Interviewer: The target is a bacterial galectin: MTTDINEPIKVKLIVGKGSIKIISLFWNNRVIPVESITYRWTTKKGIYPLFHFAVLSNGSVIEIHFNPVYLQWELDRIHMDG

The starting nanobody, numbered sequentially, is: QVQLVESGGGLAKPGGSLRLSCVATGTFDSINTMGWYRQAPGKDRELVAEINSRGTTNYADSVKGRFTISRDDAKNAVYLQMSDLKSEDTAVYYCNILVLINRGGVAVIKRYWGQGTRVTVSS

Backbone model:
């Protein structure tokens, strides 16, 4: 089951040489721990890329994306059973 | 634990109206999305309408212009005003919420369902 969210969030992450580790999301004034990135892909908005991530958190898969022009993260949707 | 109690279902004639209510009780931090799904016999459960904490709504195409969703955060309640009812609206209607549950300084996301309220539209 998928719920569309479309809300701005903050993301705690570590970026190194060619790698990214997403630690947690900050959504609704709460910290939501991230266990892992399960998938990542890129789309385009006009001439610039949007960086998308599917992350695992407590049995849910959360889709987020980063807009590098505005330095903004959004929570796009949540996939969960039940 | 979180519990959802639906009410307001029943029998209606085509062109009639019903208003569904759902109240969330229990221990939770915040409710992000509240909504209504329905399931007719032999069919998959489908989204009818949902409303987020900022009041943004999403409706199934089949109910646009006929159904209106609203929420009352003081009561932790969501409502579905159903107008111009049709026979294809016959189903069990389920309340659903997406909530954040506090767990020792962090939150987890959980989904809860009500037990359902039956709506029958027949001539």
């Amino acid at each position: 089951m998928t719920t569309d969210i479309n809300e701005p969030i903050k993301v705690k992450l570590i970026v190194g040489k060619g790698s990214i580790k997403i630690i947690s999301l900050f959504w609704n004034n709460r910290v939501i721990p991230v266990e892992s990135i399960t998938y990542r892909w890129t789309t385009k908005k006009g001439i610039y890329p949007l960086f998308h991530f599917a992350v695992l958190s407590n049995g849910s898969v959360i889709e987020i994306h980063f807009n590098p022009v505005y330095l903004q993260w959004e929570l796009d949707r949540i996939h969960m059973d039940g | 634990q979180v519990q959802l109690v639906e009410s307001g279902g029943g029998l209606a004639k085509p062109g009639g109206s019903l208003r569904l209510s759902c109240v969330a009780t229990g221990t939770f931090d915040s409710i992000n999305t509240m909504g209504w799904y329905r399931q007719a016999p032999g069919k998959d459960r489908e989204l009818v309408a949902e409303i987020n904490s900022r009041g943004t709504t999403n409706y199934a195409d089949s109910v646009k212009g006929r159904f209106t969703i609203s929420r009352d955060d003081a009561k932790n309640a969501v409502y579905l005003q159903m107008s111009d009812l049709k026979s294809e609206d016959t189903a069990v209607y389920y309340c659903n919420i997406l909530v954040l549950i506090n767990r020792g300084g962090v939150a987890v996301i959980k989904r809860y369902w009500g037990q359902g309220t039956r709506v029958t539209v027949s001539s």

Designer: All structures here are modeled, so every effect on binding is a prediction rather than a measurement.

Interviewer: What happens with the binder edits Ile101 to Glu and Ala107 to Pro, in CDR3?

Designer: The variant ranks lower than the start, our baseline. Position 101 makes no lasting contact either way. Pro107 adds packing on target Ile32 but loses alanine's backbone hydrogen bond to target Val31, plausibly because proline has no amide hydrogen.

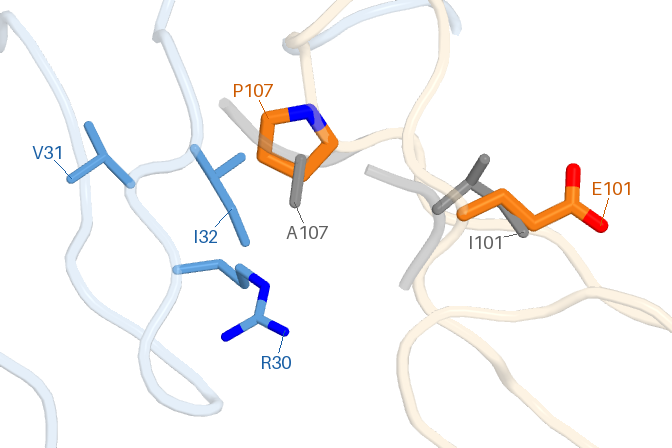
Ala107 to Pro and Ile101 to Glu near target Arg30, Val31 and Ile32, with old side chains gray, new ones orange and target residues blue. In every panel, a dashed line is a polar contact in that particular model; the discussion ignores those that don't recur across predictions.

Interviewer: And Arg54 to Tyr in CDR2, with Val106 to Ile in CDR3?

Designer: The predicted effect is negative. Tyr54 rests against target Glu7 and Pro8, which arginine only grazed. Ile106 keeps target Pro33 but loses Val31, which may outweigh that gain.

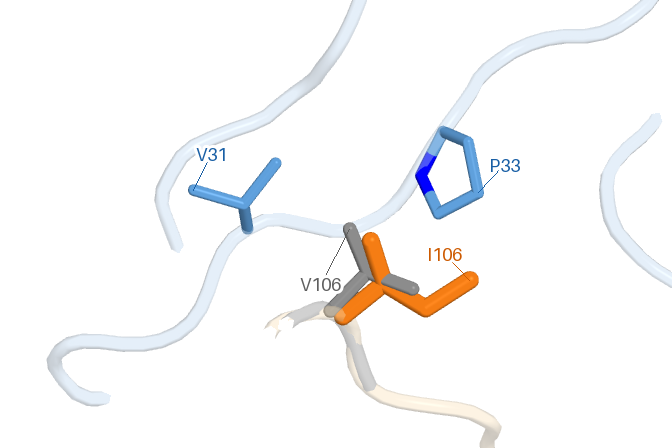
Val106 to Ile beside target Val31 and Pro33.

Interviewer: What about Val108 to Arg and Arg111 to Lys in CDR3?

Designer: They come out far behind in the prediction, with no reliable placement. Val108 lay against target Asn58, while Arg111 touched target Met1 and Met80 and hydrogen-bonded to Thr3. Lysine keeps the charge but may not replace arginine's broad, bonding tip.

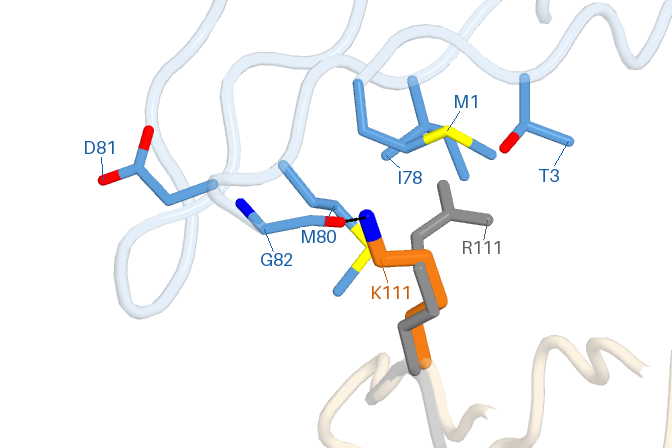
Arg111 to Lys near target Met1, Thr3 and Met80.

Interviewer: How do Asp29 to Trp and Met34 to Ala fare in CDR1?

Designer: This variant ranks higher and becomes the baseline. Trp29 gives up aspartate's salt bridge to target Arg30 but still lies against it, and aromatic rings generally suit arginine's flat cation. Position 34 has no persistent contact, though it could matter indirectly.

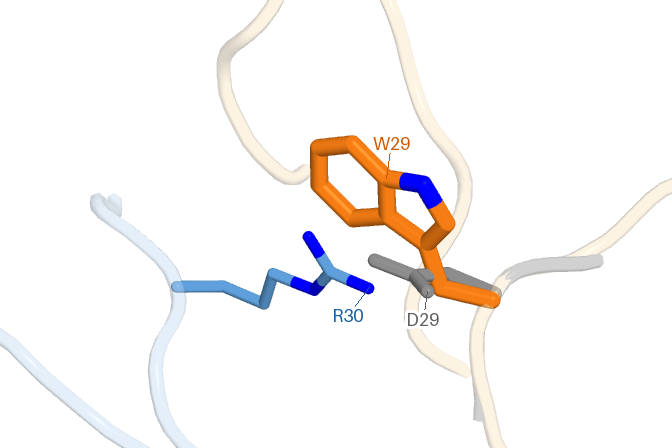
Asp29 to Trp beside target Arg30.

Interviewer: And Glu50 to Thr with Arg54 to Ile, in CDR2?

Designer: They are expected to enhance affinity, and both carry forward. Position 54 shifts from target Pro8 to Glu7. Neither residue at 50 holds a contact, but binder Asn52 gains hydrogen bonds to the backbone of target Ile5 and Asn6, suggesting a better-seated loop.

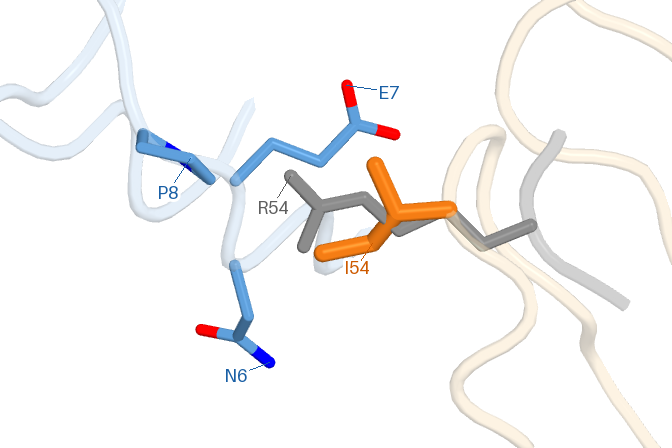
Arg54 to Ile near target Asn6, Glu7 and Pro8.

Interviewer: What comes of Val108 to Glu and Ile109 to Pro?

Designer: The predicted effect is strongly negative, and the placement becomes uncertain. Ile109 sat against a hydrophobic patch of target Trp27, Ile32, Ile62 and Ile78. Proline may distort that fit, while glutamate puts a charge where valine met target Asn58.

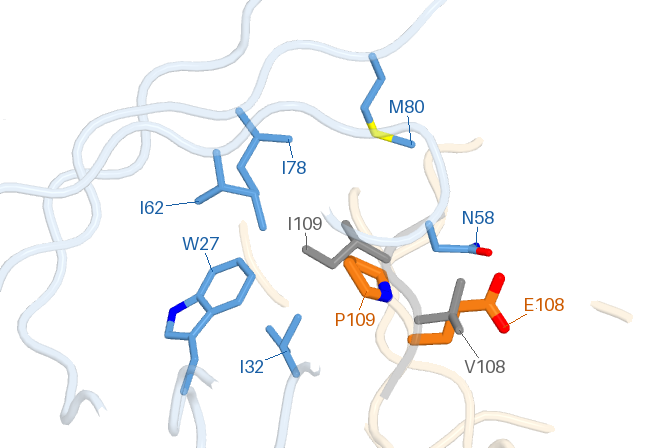
Ile109 to Pro and Val108 to Glu, overlaid on the baseline pose, near target Trp27, Asn58 and Ile78.

Interviewer: How about Leu100 to Phe in CDR3, with Ile109 to Thr?

Designer: The pair ranks far lower, without a dependable pose. Leu100 touched target Trp27 and Arg30, where a ring may fit poorly. Threonine is branched like isoleucine but brings a hydroxyl to a greasy surface.

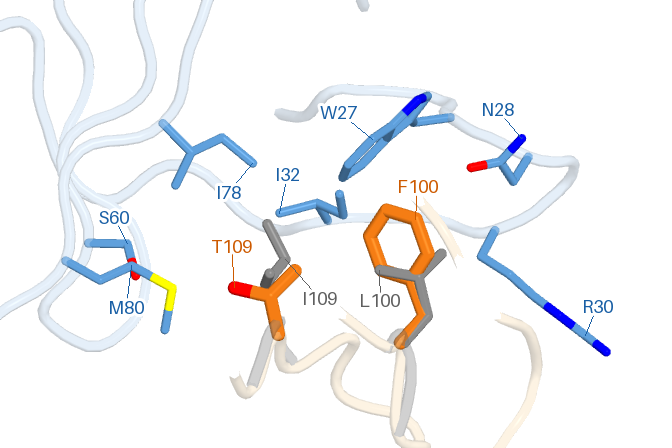
Ile109 to Thr and Leu100 to Phe, overlaid on the baseline pose, near target Trp27, Arg30 and Ile32.

Interviewer: And Leu98 to Tyr in CDR3, with Ile109 to Val?

Designer: They come out behind in the prediction. Tyr98 keeps leucine's packing on target Thr3, hydrogen-bonds to it and reaches Ile78 and Met80, but binder Arg111 loses its own Thr3 bond. The shorter Val109 gains target Met80 yet loses Ile32 and Ile62, perhaps underfilling the patch.

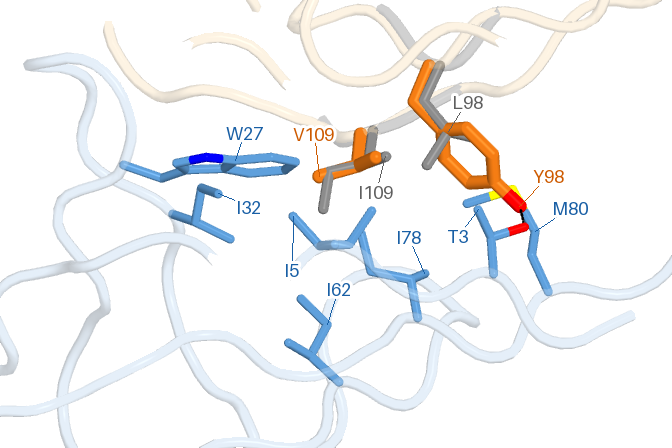
Ile109 to Val and Leu98 to Tyr near target Thr3, Ile32 and Ile62.

Interviewer: What about Ile109 to Tyr and Lys110 to Arg?

Designer: They are expected to reduce affinity sharply. Tyr109 keeps isoleucine's partners, adds target Ser60 and Met80, and hydrogen-bonds to the Ser57 backbone. Position 110 still only brushes the target. Binder Leu98 loses target Thr3, but the contacts don't explain so large a drop.

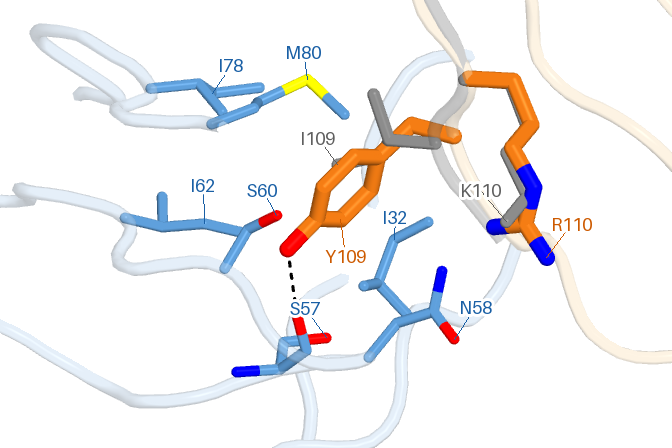
Ile109 to Tyr and Lys110 to Arg near target Ser57, Asn58 and Met80.

Interviewer: How do Ser30 to Arg and Thr33 to Asp do in CDR1?

Designer: They rank much lower. Position 30 skims target Asn28 before and after. Asp33 trades target Thr3 for Ile5, and its charge may sit badly near the target's acidic Asp4 and Glu7.

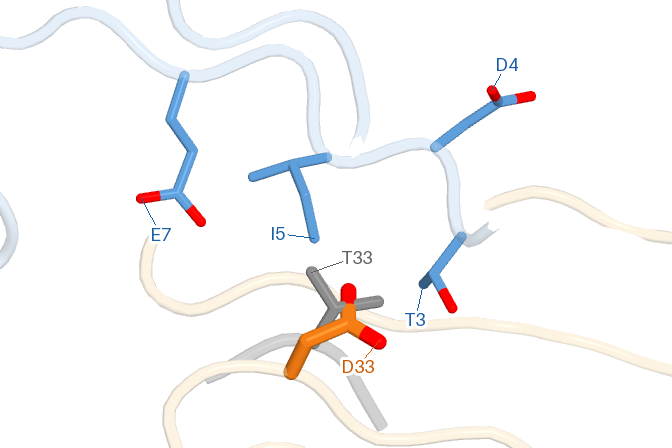
Thr33 to Asp near target Thr3, Asp4, Ile5 and Glu7.

Interviewer: And Arg103 to Gly in CDR3, with Ile109 to Asn?

Designer: The predicted effect is heavily negative, with no trustworthy pose. Arg103 had no stable contact, though glycine could loosen the loop. Polar asparagine seems a poor match for the hydrophobic patch Ile109 covered.

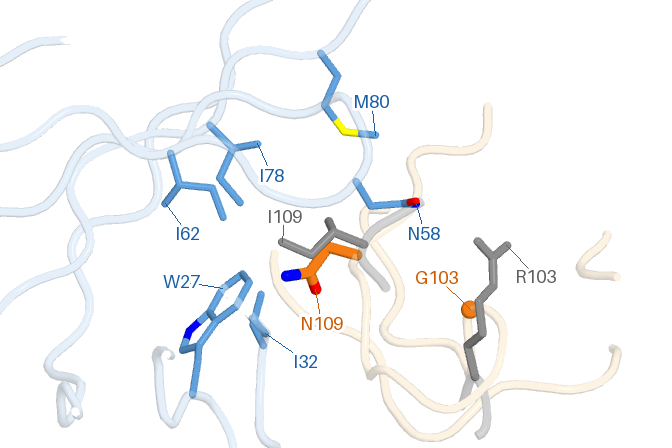
Ile109 to Asn and Arg103 to Gly, overlaid on the baseline pose, near target Trp27, Ile32 and Ile62.

Interviewer: What happens with Thr33 to His and Lys110 to Arg?

Designer: This variant comes out far ahead in the prediction and becomes the baseline. His33 keeps target Thr3, adds Ile5 and hydrogen-bonds to the Asp4 backbone, its ring offering both surface and polarity. Arg110 now hydrogen-bonds to target Asn58. It didn't alongside Tyr109, so its contribution probably depends on context.

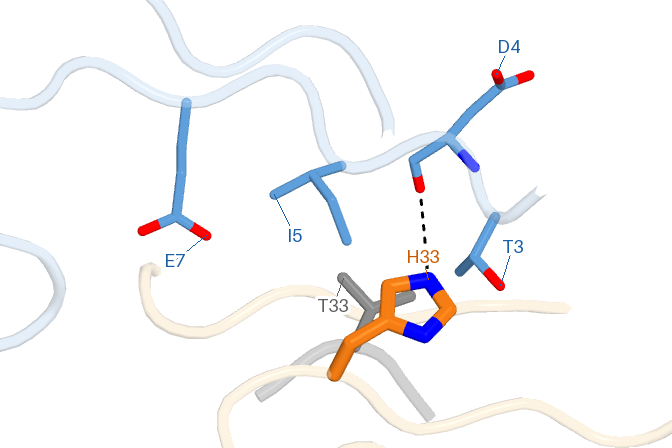
Thr33 to His near target Thr3, Asp4 and Ile5.

Interviewer: How about Asn32 to Tyr in CDR1, with Leu100 to Tyr?

Designer: Predicted affinity falls steeply. Tyr32 keeps target Trp27 but loses asparagine's packing and hydrogen bond with Asn28. Tyr100 adds target Ile32 and a bond to the Trp27 backbone, yet binder Ile109 loses target Ile62, and Arg110 its Asn58 bond. The rings may crowd this area.

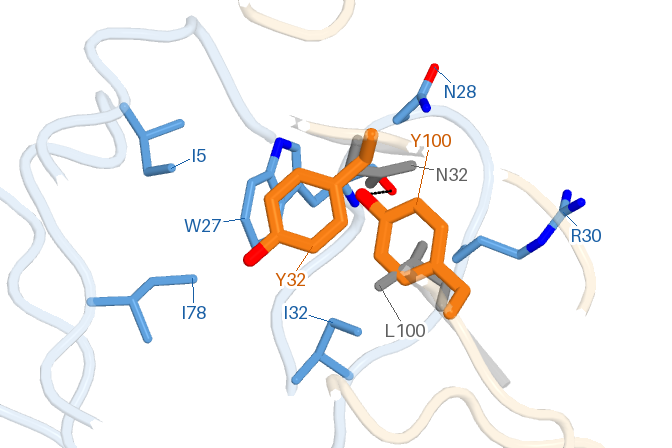
Asn32 to Tyr and Leu100 to Tyr near target Trp27, Asn28 and Arg30.

Interviewer: And Ser53 to Gln in CDR2, with Ala107 to Met?

Designer: They rank far lower. Gln53 preserves serine's hydrogen bonds to target Glu7 and adds packing there. Met107 touches target Arg30 but loses the Val31 backbone bond, and binder Arg110 releases target Asn58, suggesting that CDR3 shifts.

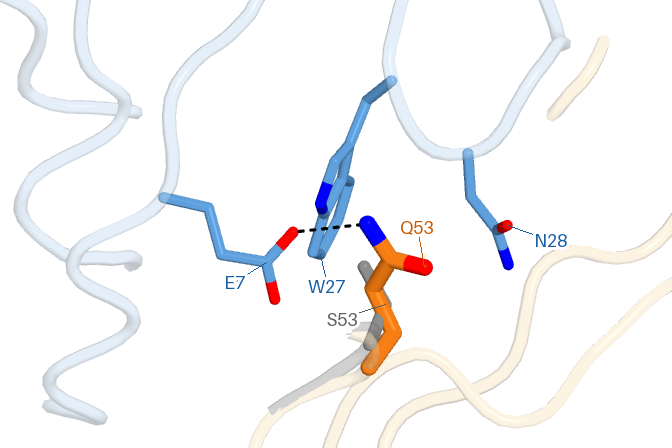
Ser53 to Gln near target Glu7 and Asn28.

Interviewer: What about Ser53 to Phe and Ala107 to Leu?

Designer: They come out far behind in the prediction, with no convincing placement. Phenylalanine lacks a hydroxyl for target Glu7, and leucine adds bulk where alanine's backbone paired with target Val31. Either could be responsible.

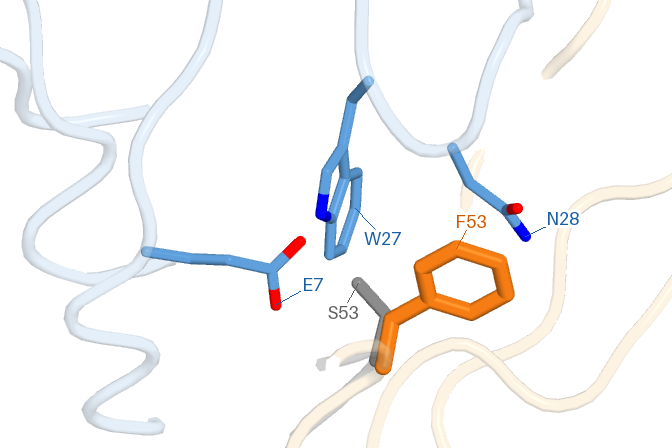
Ser53 to Phe near target Glu7, Trp27 and Asn28.

Interviewer: How do Ile31 to Thr in CDR1 and Ile109 to Arg fare?

Designer: The predicted effect is strongly negative, and no pose is reliable. Binder Ile31 only grazed target Asn28, so the likelier cause is arginine bringing charge into the hydrophobic patch.

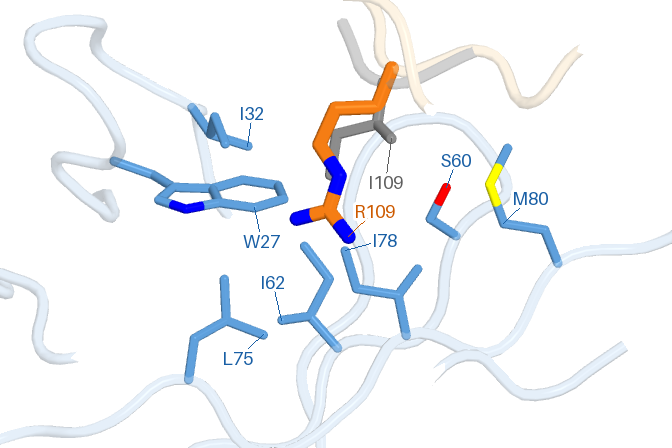
Ile109 to Arg, overlaid on the baseline pose, near target Trp27, Ile62 and Ile78.

Interviewer: And Trp29 to Leu with Ser30 to Ile?

Designer: They are expected to reduce affinity greatly. Leu29 loses the ring's contact with target Arg30, and Ile30 cannot supply the hydrogen bond serine now makes to target Asn28. Binder Arg110 also loses its Asn58 bond.

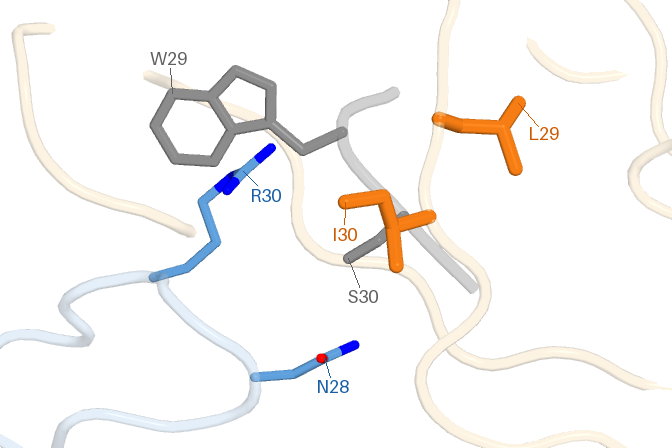
Ser30 to Ile and Trp29 to Leu beside target Asn28 and Arg30.

Interviewer: What about Asn32 to Leu, with Asn96 to Leu in CDR3?

Designer: The variant ranks much lower. Leu96 meets target Met1, which asparagine hardly reached. Leu32 still touches target Trp27 and Asn28 but cannot hydrogen-bond, and binder His33 loses its bond to target Asp4. Extra packing apparently fails to compensate.

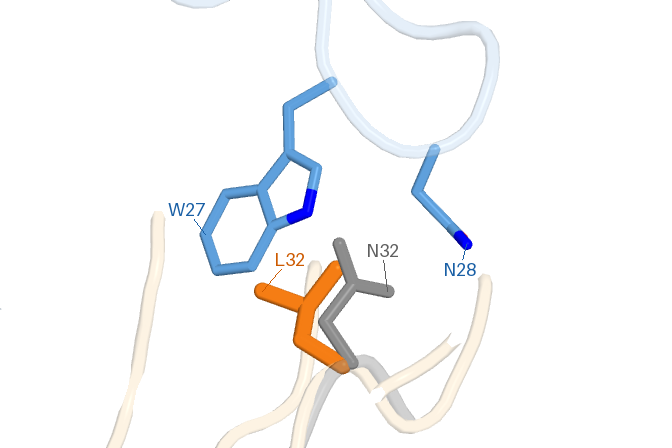
Asn32 to Leu beside target Trp27 and Asn28.

Interviewer: And Ser30 to Leu with Arg111 to Glu?

Designer: They fall far behind in the prediction. Leu30 replaces a hydrogen bond to target Asn28 with packing, and binder Asn32 loses Asn28 too. Glu111 reverses the charge, keeping target Met1 and Met80 but losing Gly82 and the Thr3 bond.

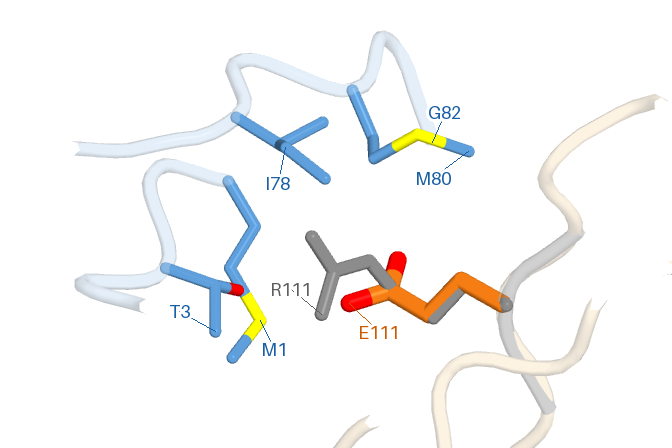
Arg111 to Glu near target Met1, Thr3, Met80 and Gly82.

Interviewer: Which design ranks highest overall?

Designer: The one carrying Asp29 to Trp, Thr33 to His, Met34 to Ala, Glu50 to Thr, Arg54 to Ile and Lys110 to Arg. It ranks far higher than the start, with a confidently modeled interface: QVQLVESGGGLAKPGGSLRLSCVATGTFWSINHAGWYRQAPGKDRELVATINSIGTTNYADSVKGRFTISRDDAKNAVYLQMSDLKSEDTAVYYCNILVLINRGGVAVIRRYWGQGTRVTVSS

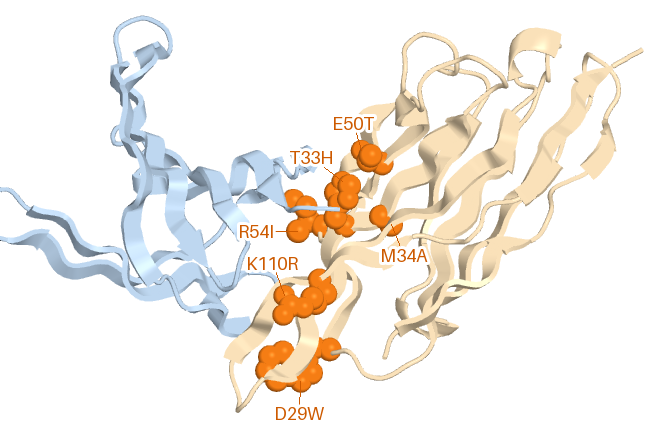
The final complex, with the target pale blue, the binder pale orange and changed side chains as orange spheres.

Interviewer: What does this target want from a binder?

Designer: Edits came in pairs, so individual roles are inferred. In CDR3, the predictions favor Ile109 on the patch around target Trp27, Leu100 beside it, a small Ala107 pairing with the target Val31 backbone, and arginines at 110 and 111 bonding to target Asn58 and Thr3.

In CDR1 and CDR2, they favor Trp29 against target Arg30, His33 along target Thr3 to Ile5, and compact polar residues: Ser30 and Asn32 for target Asn28, and Asn52 and Ser53 for target Ile5 to Glu7.

They disfavor resizing position 109 or making it polar, adding bulk at 100 or 107, placing acids at 33 or 111, and trading the Asn28 hydrogen bonds for hydrophobic packing.